# Side-chain replacements in an antibody Fv against a Thermodesulfatator Fe-S oxidoreductase

This site on the Thermodesulfatator Fe-S oxidoreductase mixes exposed loop backbone, charged side chains and nonpolar patches. A binder has to cover the nonpolar surface while compensating the polar groups that it takes away from water.

Target sequence: MQAIWQGLEEIFNDIEVAFLETKKRYPKEVRCKPGCVDCCYALFDLSLAEAALLYRDFSRKPRGVRREIMRRVEKYEKEWLRKKPTVLNPFVISAIKIRCPLLNDKKRCELYEARPATCRLYGIPVLIAGETFVCGYSGFEPGKSYPTVYFDKVLERLAALSDKIAPDGSKVRVPLPAALRGRFPGVQFLA

Starting Fv: VH: QVQLVQSGAEVKKPGASVKVSCKASGYTFTDYYIHWVRQAPGQGLEWMGETDPKNGETTYNEKFKGKATMTRDTSTSTAYMELSSLRSEDTAVYYCTIKDFYREAFAYWGQGTLVTVSS VL: DIVMTQTPLSLSVTPGQPASISCRSSQSLSEPLFAIPLEWYLQKPGQSPKLLIYKASFRASGVPDRFSGSGSGTGFTLKISRVEAEDVGVYYCFQSKERPWTFGGGTKLEIK

The predicted pose of the binder on its target:
Amino acid sequence: MQAIWQGLEEIFNDIEVAFLETKKRYPKEVRCKPGCVDCCYALFDLSLAEAALLYRDFSRKPRGVRREIMRRVEKYEKEWLRKKPTVLNPFVISAIKIRCPLLNDKKRCELYEARPATCRLYGIPVLIAGETFVCGYSGFEPGKSYPTVYFDKVLERLAALSDKIAPDGSKVRVPLPAALRGRFPGVQFLA
Amino acid sequence: QVQLVQSGAEVKKPGASVKVSCKASGYTFTDYYIHWVRQAPGQGLEWMGETDPKNGETTYNEKFKGKATMTRDTSTSTAYMELSSLRSEDTAVYYCTIKDFYREAFAYWGQGTLVTVSS
Amino acid sequence: DIVMTQTPLSLSVTPGQPASISCRSSQSLSEPLFAIPLEWYLQKPGQSPKLLIYKASFRASGVPDRFSGSGSGTGFTLKISRVEAEDVGVYYCFQSKERPWTFGGGTKLEIK
């Protein structure tokens, strides 16, 4: 497990460098700041490696904090049941907004240091399957060239780490509620 | 359908000026920078500069600063490039092009405008 | 300025045979996690340039899968697995990492 945590730290450090470099070069276009919570309503899932780290750090929080998070997890699960489409496709799912259970009343992430890659890259241009995407609040203009992060390369590195956790771990996607409940396919982590 | 339609070929004498037009259609003109690329006869491609269509701000390749003036008219969705003090070395085909945001590459090109400078 | 050097200057290929074109930049185009701002264009005789490859390795819409791009740092390669008559023209690499943006000198592809 220590090698997994080190591998995640390396990936996240590279992401941080890329984010800060983009912000340095394009300070008006990168609009993420303390109190901005747009990414905390985006619906996404986790690699097994990211889920493991998130559960580890969740388990280390004080009992009161964990209880508050779990109350929000229950609310999240109810919202998902109410909003889930009959047909699951990436376009329909990407339009669904549900408040992240980790977003507290002070507009801060309760597990900030264990944030998954999606949260760390939100607000800068990313390349997914050959196309560029940015958050809707950004100031990035069509037709202007920007440094763009290979999101697929980030996913490949996370998948490789996940294979070290469990057989075919690279094929596992973990919903955020499942990660916080410690419900991982084929793997059980000690708190 | 994205189209960039350029003005026709020009023959000019040394010392004259020429203004090449590039009319855009099939997209929101003010959303995409317009770029100009030069190709001298039998030679390769050279990037000349770019114009922000919203405000007219232009970044020139230093090689063409003072030679080229790039402008646009948002009411007609048309970009222009003017070459001043023409010399025989300015004989070339001039292309307008735009970068596709999703690929960040020149996916759409004008047909080119031949400018011939001869006495 | 980043200088883009292409090799060979020209090549003649029998139809159905592979071709490989190299492009070298005077500085690295790679940064950790960032997409590589390197493109390949084909200019067929009498035509405007056409985008083939962007971000070093992605094919543009409508480009056949016999075209592939690869490379990182300062060295980049365009490969055509089976050359066809319609592939005749001049191939250019292009960098958009730093202004002024620059093209390579071009590689003329001919059919034997």

All structures are computed, as is every verdict on whether a replacement strengthens, weakens or maintains binding; nothing is measured. The prefixes H: and L: mark the antibody's heavy and light chains, target residues have no prefix, and numbering is sequential along each chain. Each mutant is made from and compared with the parent sequence, meaning the best design so far.

## CDR-H3 and CDR-L1

The replacement H:Y102->R alters a CDR-H3 tyrosine that uses its backbone to hydrogen-bond with T132. The mutant scores above the starting Fv and becomes the parent sequence. Arginine keeps those bonds, lies against E131 and forms a salt bridge with it. Engaging E131 probably explains the gain, though this comparison does not separate packing from charge.

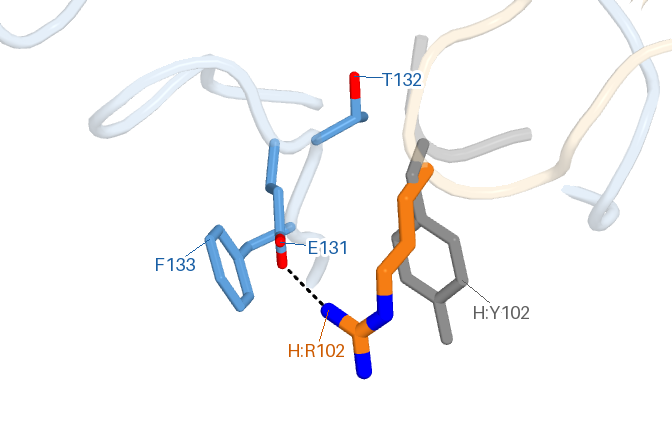
H:Y102->R is shown near E131 and T132, with the old side chain gray, the new one orange and target residues blue. In every panel, a dashed line is a polar contact in that particular model; the description keeps to bonds found in a majority of the models.

H:R102->W exchanges that arginine, in contact with E131 and T132, for tryptophan. The modelled interface deteriorates sharply. No reliable binding pose emerges, so new contacts cannot be assigned, but the rigid double ring may be too bulky to let the backbone approach T132.

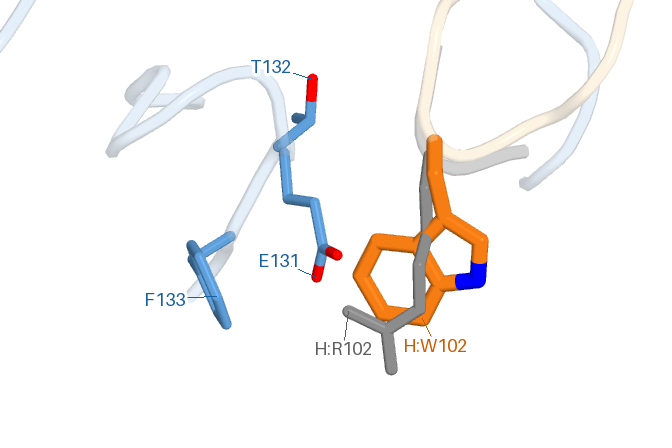
H:R102->W is shown beside E131 and T132.

In CDR-L1, L:F34->W enlarges a ring that rests against A18, P147, T148 and V149. This is predicted to be very harmful. The Fv can no longer be placed with confidence, which suggests that the space between the target's helix and loop accommodates a phenyl ring better than an indole.

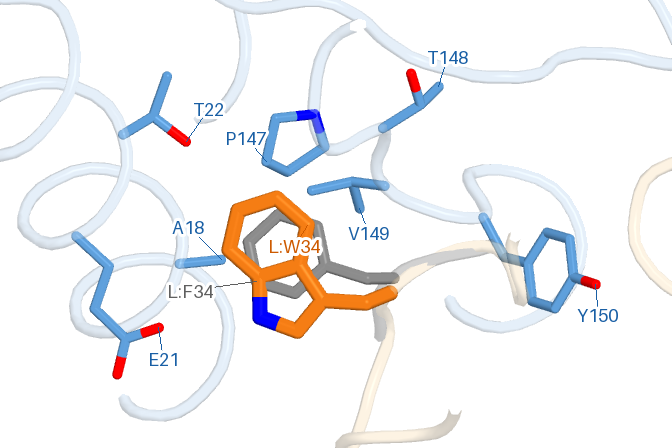
L:F34->W appears among A18, P147, T148 and V149.

H:F101->R puts a charge where a CDR-H3 phenylalanine touches P142. The mutant scores about level with the parent sequence and is not kept. Arginine also touches P142, so this contact apparently does not require a ring.

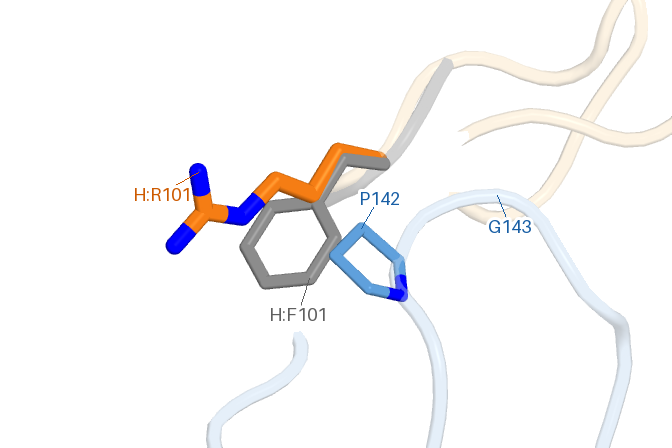
H:F101->R is drawn with P142 and G143.

## CDR-L2 and the adjoining framework

L:Y54->P removes a framework tyrosine that covers G130 and hydrogen-bonds to its backbone. The modelled interaction gets much weaker. Proline makes no consistent target contact, and new packing by H:F101 against T132, V134 and E141 does not compensate. Losing the hold on G130 is a likely cause, although proline could also distort the antibody's backbone.

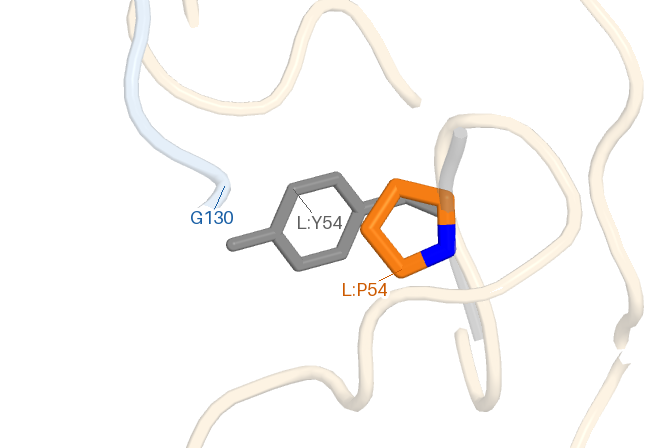
L:Y54->P is shown next to G130.

Nearby, L:F58->I replaces a ring spanning L127, G130 and Y150 with a branched aliphatic group. The replacement is predicted to be harmless, and the parent sequence stays as it is. Isoleucine reaches only G130, while L:A35 gains contact with Y150. The ring's wider reach thus seems dispensable, perhaps because Y150 remains covered.

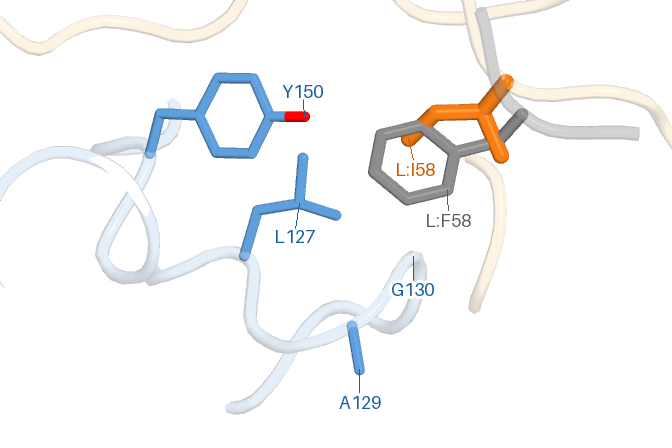
L:F58->I appears with L127, G130 and Y150.

## CDR-L1 between the target's helices and loop

L:L33->N introduces an amide in place of a leucine that nestles against D14, I15 and V154 and shares a backbone hydrogen bond with Y150. The mutant scores far below the parent sequence, and its pose is uncertain. Because asparagine is close to leucine in size, polarity is the likelier problem: an amide is costly to bury against I15 and V154.

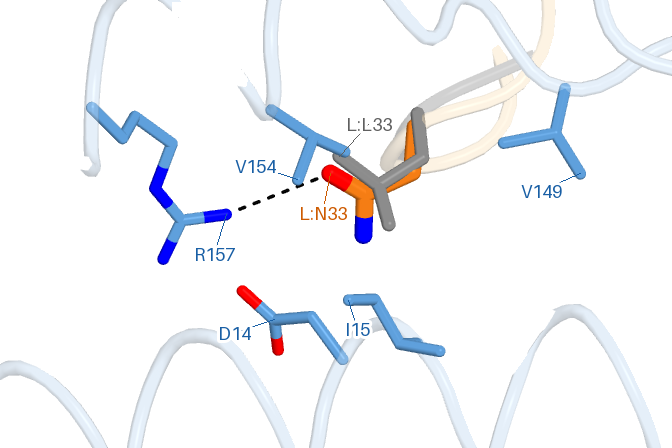
L:L33->N is drawn with D14, I15 and V154.

L:F34->P takes the phenyl ring away from A18 and the P147 to V149 stretch. The modelled interface deteriorates severely. Proline only grazes T148, V149 and Y150. Although L:L33 now reaches V149, L:F58 loses L127 and H:Y33 loses its hydrogen bond to K144. Proline probably leaves the ring's space unfilled and may also reshape the loop.

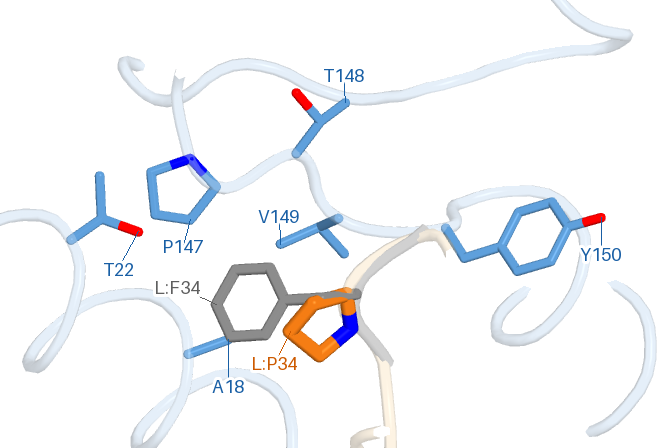
L:F34->P is shown with A18 and the stretch from P147 to Y150.

L:F34->Q offers the same surface, A18 and P147 to V149, a flexible polar side chain. It is predicted to be strongly harmful, and no trustworthy pose results. With tryptophan, proline and glutamine all faring badly, the site appears to select for both the shape and the nonpolar character of phenylalanine.

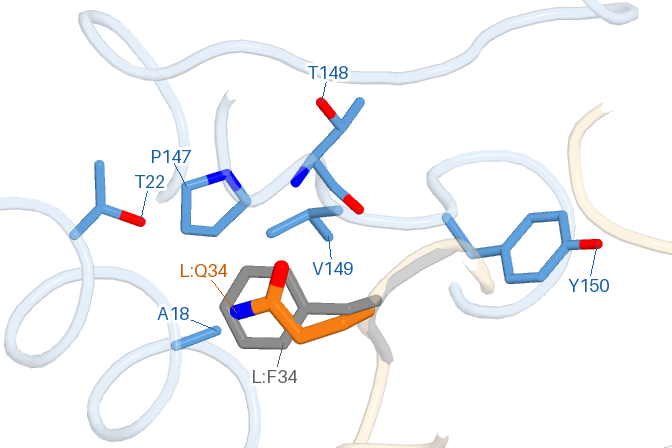
L:F34->Q appears near A18, P147 and V149.

## CDR-H1 and the loop around G143

H:Y33->R replaces a tyrosine that lies along K144 and hydrogen-bonds to it. The modelled interaction is essentially unchanged, and the mutant is set aside. Arginine still touches K144 but brings like charges together, while H:E104 gains a hydrogen bond to the Y146 backbone. These effects may roughly cancel.

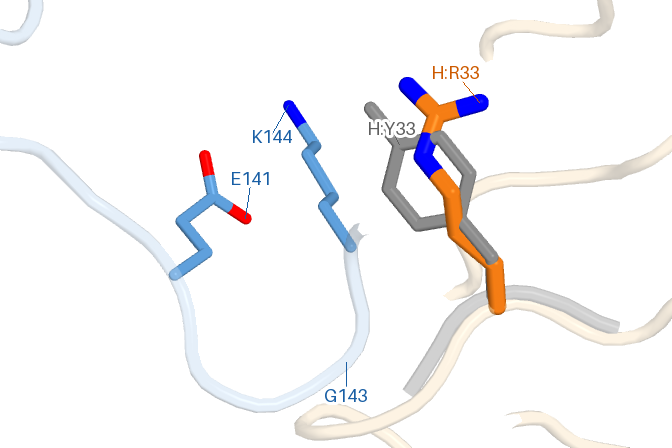
H:Y33->R is drawn with E141, G143 and K144.

H:Y32->S shortens the neighbouring tyrosine, which leans on G143. The mutant scores about the same as the parent sequence, which keeps its tyrosine. Serine hardly reaches G143, so the ring's contact seems to contribute little.

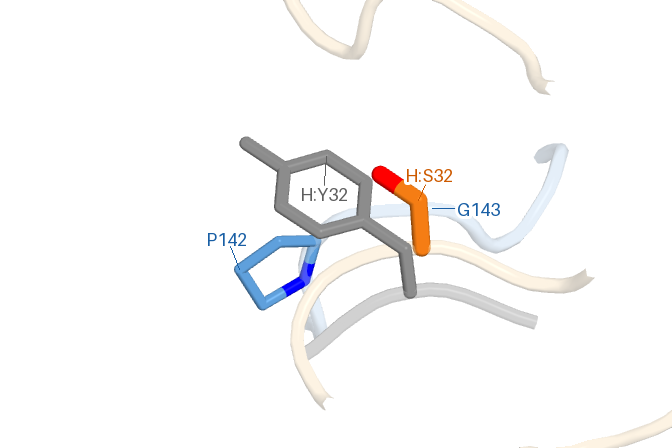
H:Y32->S is shown beside P142 and G143.

H:Y33->N trades the tyrosine on K144 for a short amide. The modelled interface improves, and this replacement joins H:R102 in the parent sequence. Asparagine still touches K144, and the backbones of both H:N33 and H:D31 now hydrogen-bond to the G143 backbone. H:D52 also gains packing and a salt bridge with K144. A side chain shorter than tyrosine or arginine plausibly lets the target loop settle closer to the heavy chain.

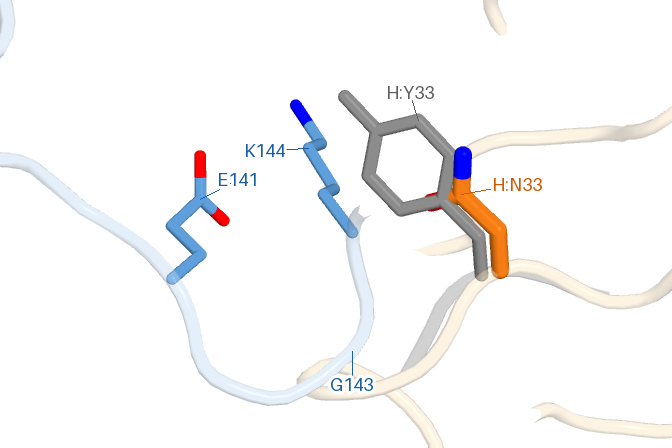
H:Y33->N appears with E141, G143 and K144.

## CDR-H3 and CDR-L1 around T132 and T148

H:R102->P removes the arginine that forms a salt bridge with E131 and bonds through its backbone to T132. This is predicted to be harmless, though arginine stays in the parent sequence. Proline preserves the hydrogen bonds and sits against E131 and T132, while H:Y32 loses contact with P142. The salt bridge therefore appears optional when the residue packs well and the backbone pairing survives.

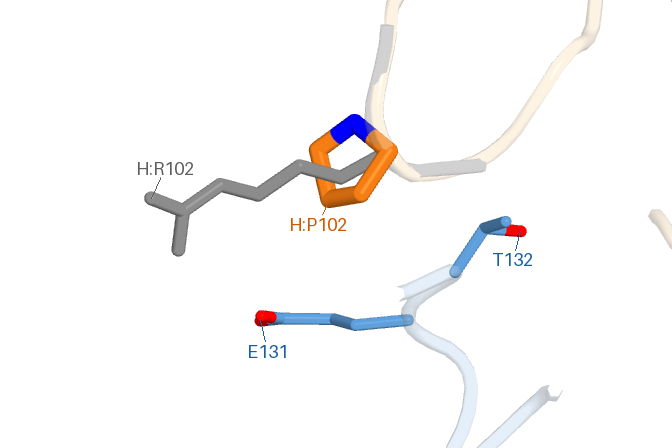
H:R102->P is drawn against E131 and T132.

L:A35->L enlarges an alanine that touches Y150 and pairs with the backbone of T148. The modelled interaction gets weaker. Leucine keeps both contacts and adds packing with L127 and T148, but H:R102 loses its packing on E131 and its bond to the T132 backbone. H:Y32 also leaves P142, and L:E31 comes near the like-charged E21. The extra bulk probably shifts the Fv, trading a local gain for losses elsewhere.

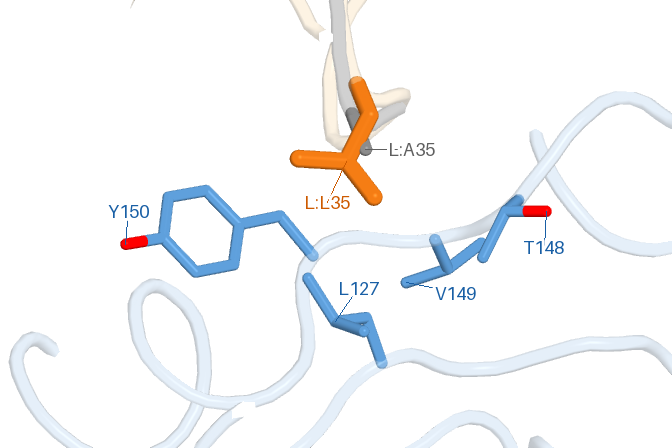
L:A35->L is shown among L127, T148 and Y150.

H:F101->M swaps the ring on P142 for a flexible thioether chain. The modelled interface neither improves nor deteriorates appreciably, so phenylalanine remains. Methionine maintains the contact, as arginine does, suggesting that various long side chains can serve here.

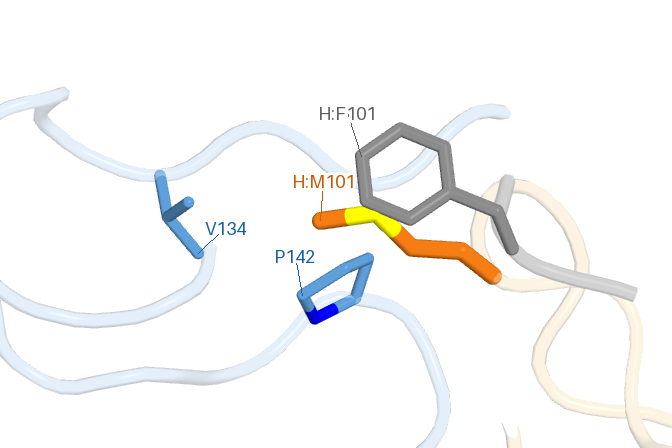
H:F101->M appears with V134 and P142.

L:L33->V trims the leucine that meets D14, I15 and V154. The mutant scores on a par with the parent sequence and is not carried forward. Valine contacts D14, V149 and V154 and retains the backbone bond to Y150, while L:E31 loses its salt bridge with R25 and approaches E21. Set against the asparagine result, this suggests that nonpolar character matters more than exact shape.

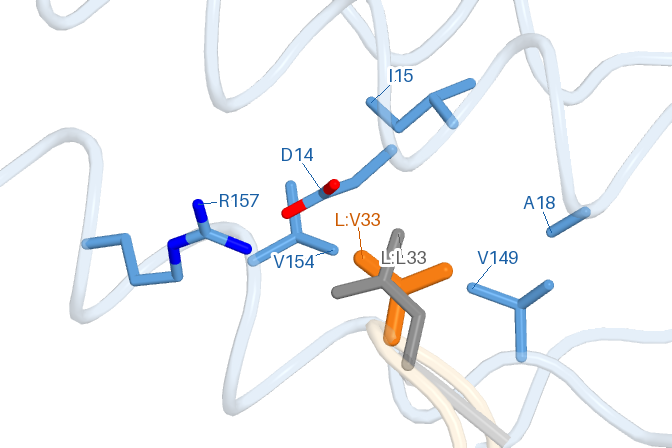
L:L33->V is drawn with D14, I15, V149 and V154.

H:E104->Q neutralizes a CDR-H3 glutamate that hydrogen-bonds to T148. The replacement is predicted to be helpful and is kept. Glutamine holds on to T148 and adds hydrogen bonds to T132 and the Y146 backbone. Unlike a carboxylate, its amide can donate as well as accept, which probably helps it bridge these target segments without burying a charge.

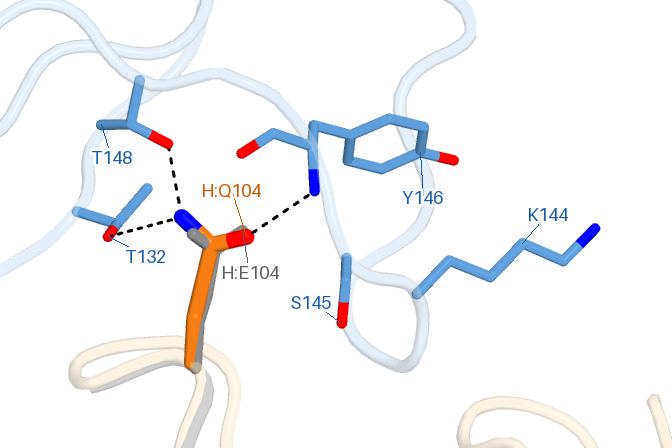
H:E104->Q is shown with T132, Y146 and T148.

## The whole interface

The best design combines H:Y102->R, H:Y33->N and H:E104->Q with the original light chain. It scores far above the starting Fv, and its interface is predicted with confidence.

Final Fv: VH: QVQLVQSGAEVKKPGASVKVSCKASGYTFTDYNIHWVRQAPGQGLEWMGETDPKNGETTYNEKFKGKATMTRDTSTSTAYMELSSLRSEDTAVYYCTIKDFRRQAFAYWGQGTLVTVSS VL: DIVMTQTPLSLSVTPGQPASISCRSSQSLSEPLFAIPLEWYLQKPGQSPKLLIYKASFRASGVPDRFSGSGSGTGFTLKISRVEAEDVGVYYCFQSKERPWTFGGGTKLEIK

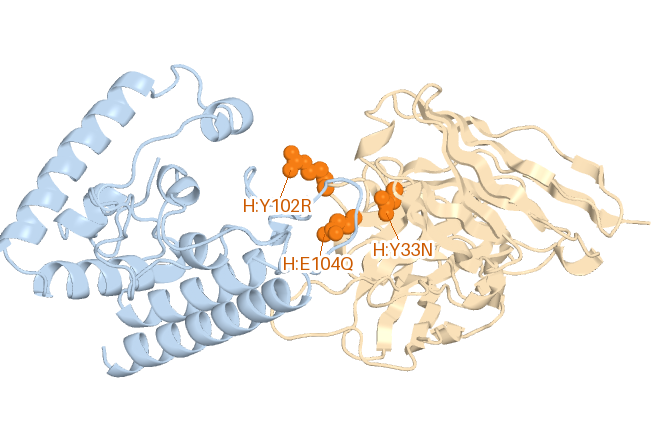
The final complex shows the target in pale blue and the Fv in pale orange, with side chains that differ from the start as orange spheres.

On the light chain, the predictions favor a closely fitted nonpolar CDR-L1: leucine or valine at L:33, phenylalanine at L:34 and a small residue such as alanine at L:35, with backbone bonds to Y150 and T148. They also favor tyrosine at L:54, against G130.

On the heavy chain, they favor a short residue such as asparagine at H:33, where the backbone meets G143, and the neutral amide of glutamine at H:104. H:102 does best with arginine or proline, both of which touch E131 while keeping the backbone paired with T132. H:32, H:101 and L:58 tolerate the replacements tried.

The changes to avoid, by these predictions, are tryptophan at H:102 or L:34, a polar amide at L:33 or L:34, proline at L:34 or L:54, and the bulk of leucine at L:35.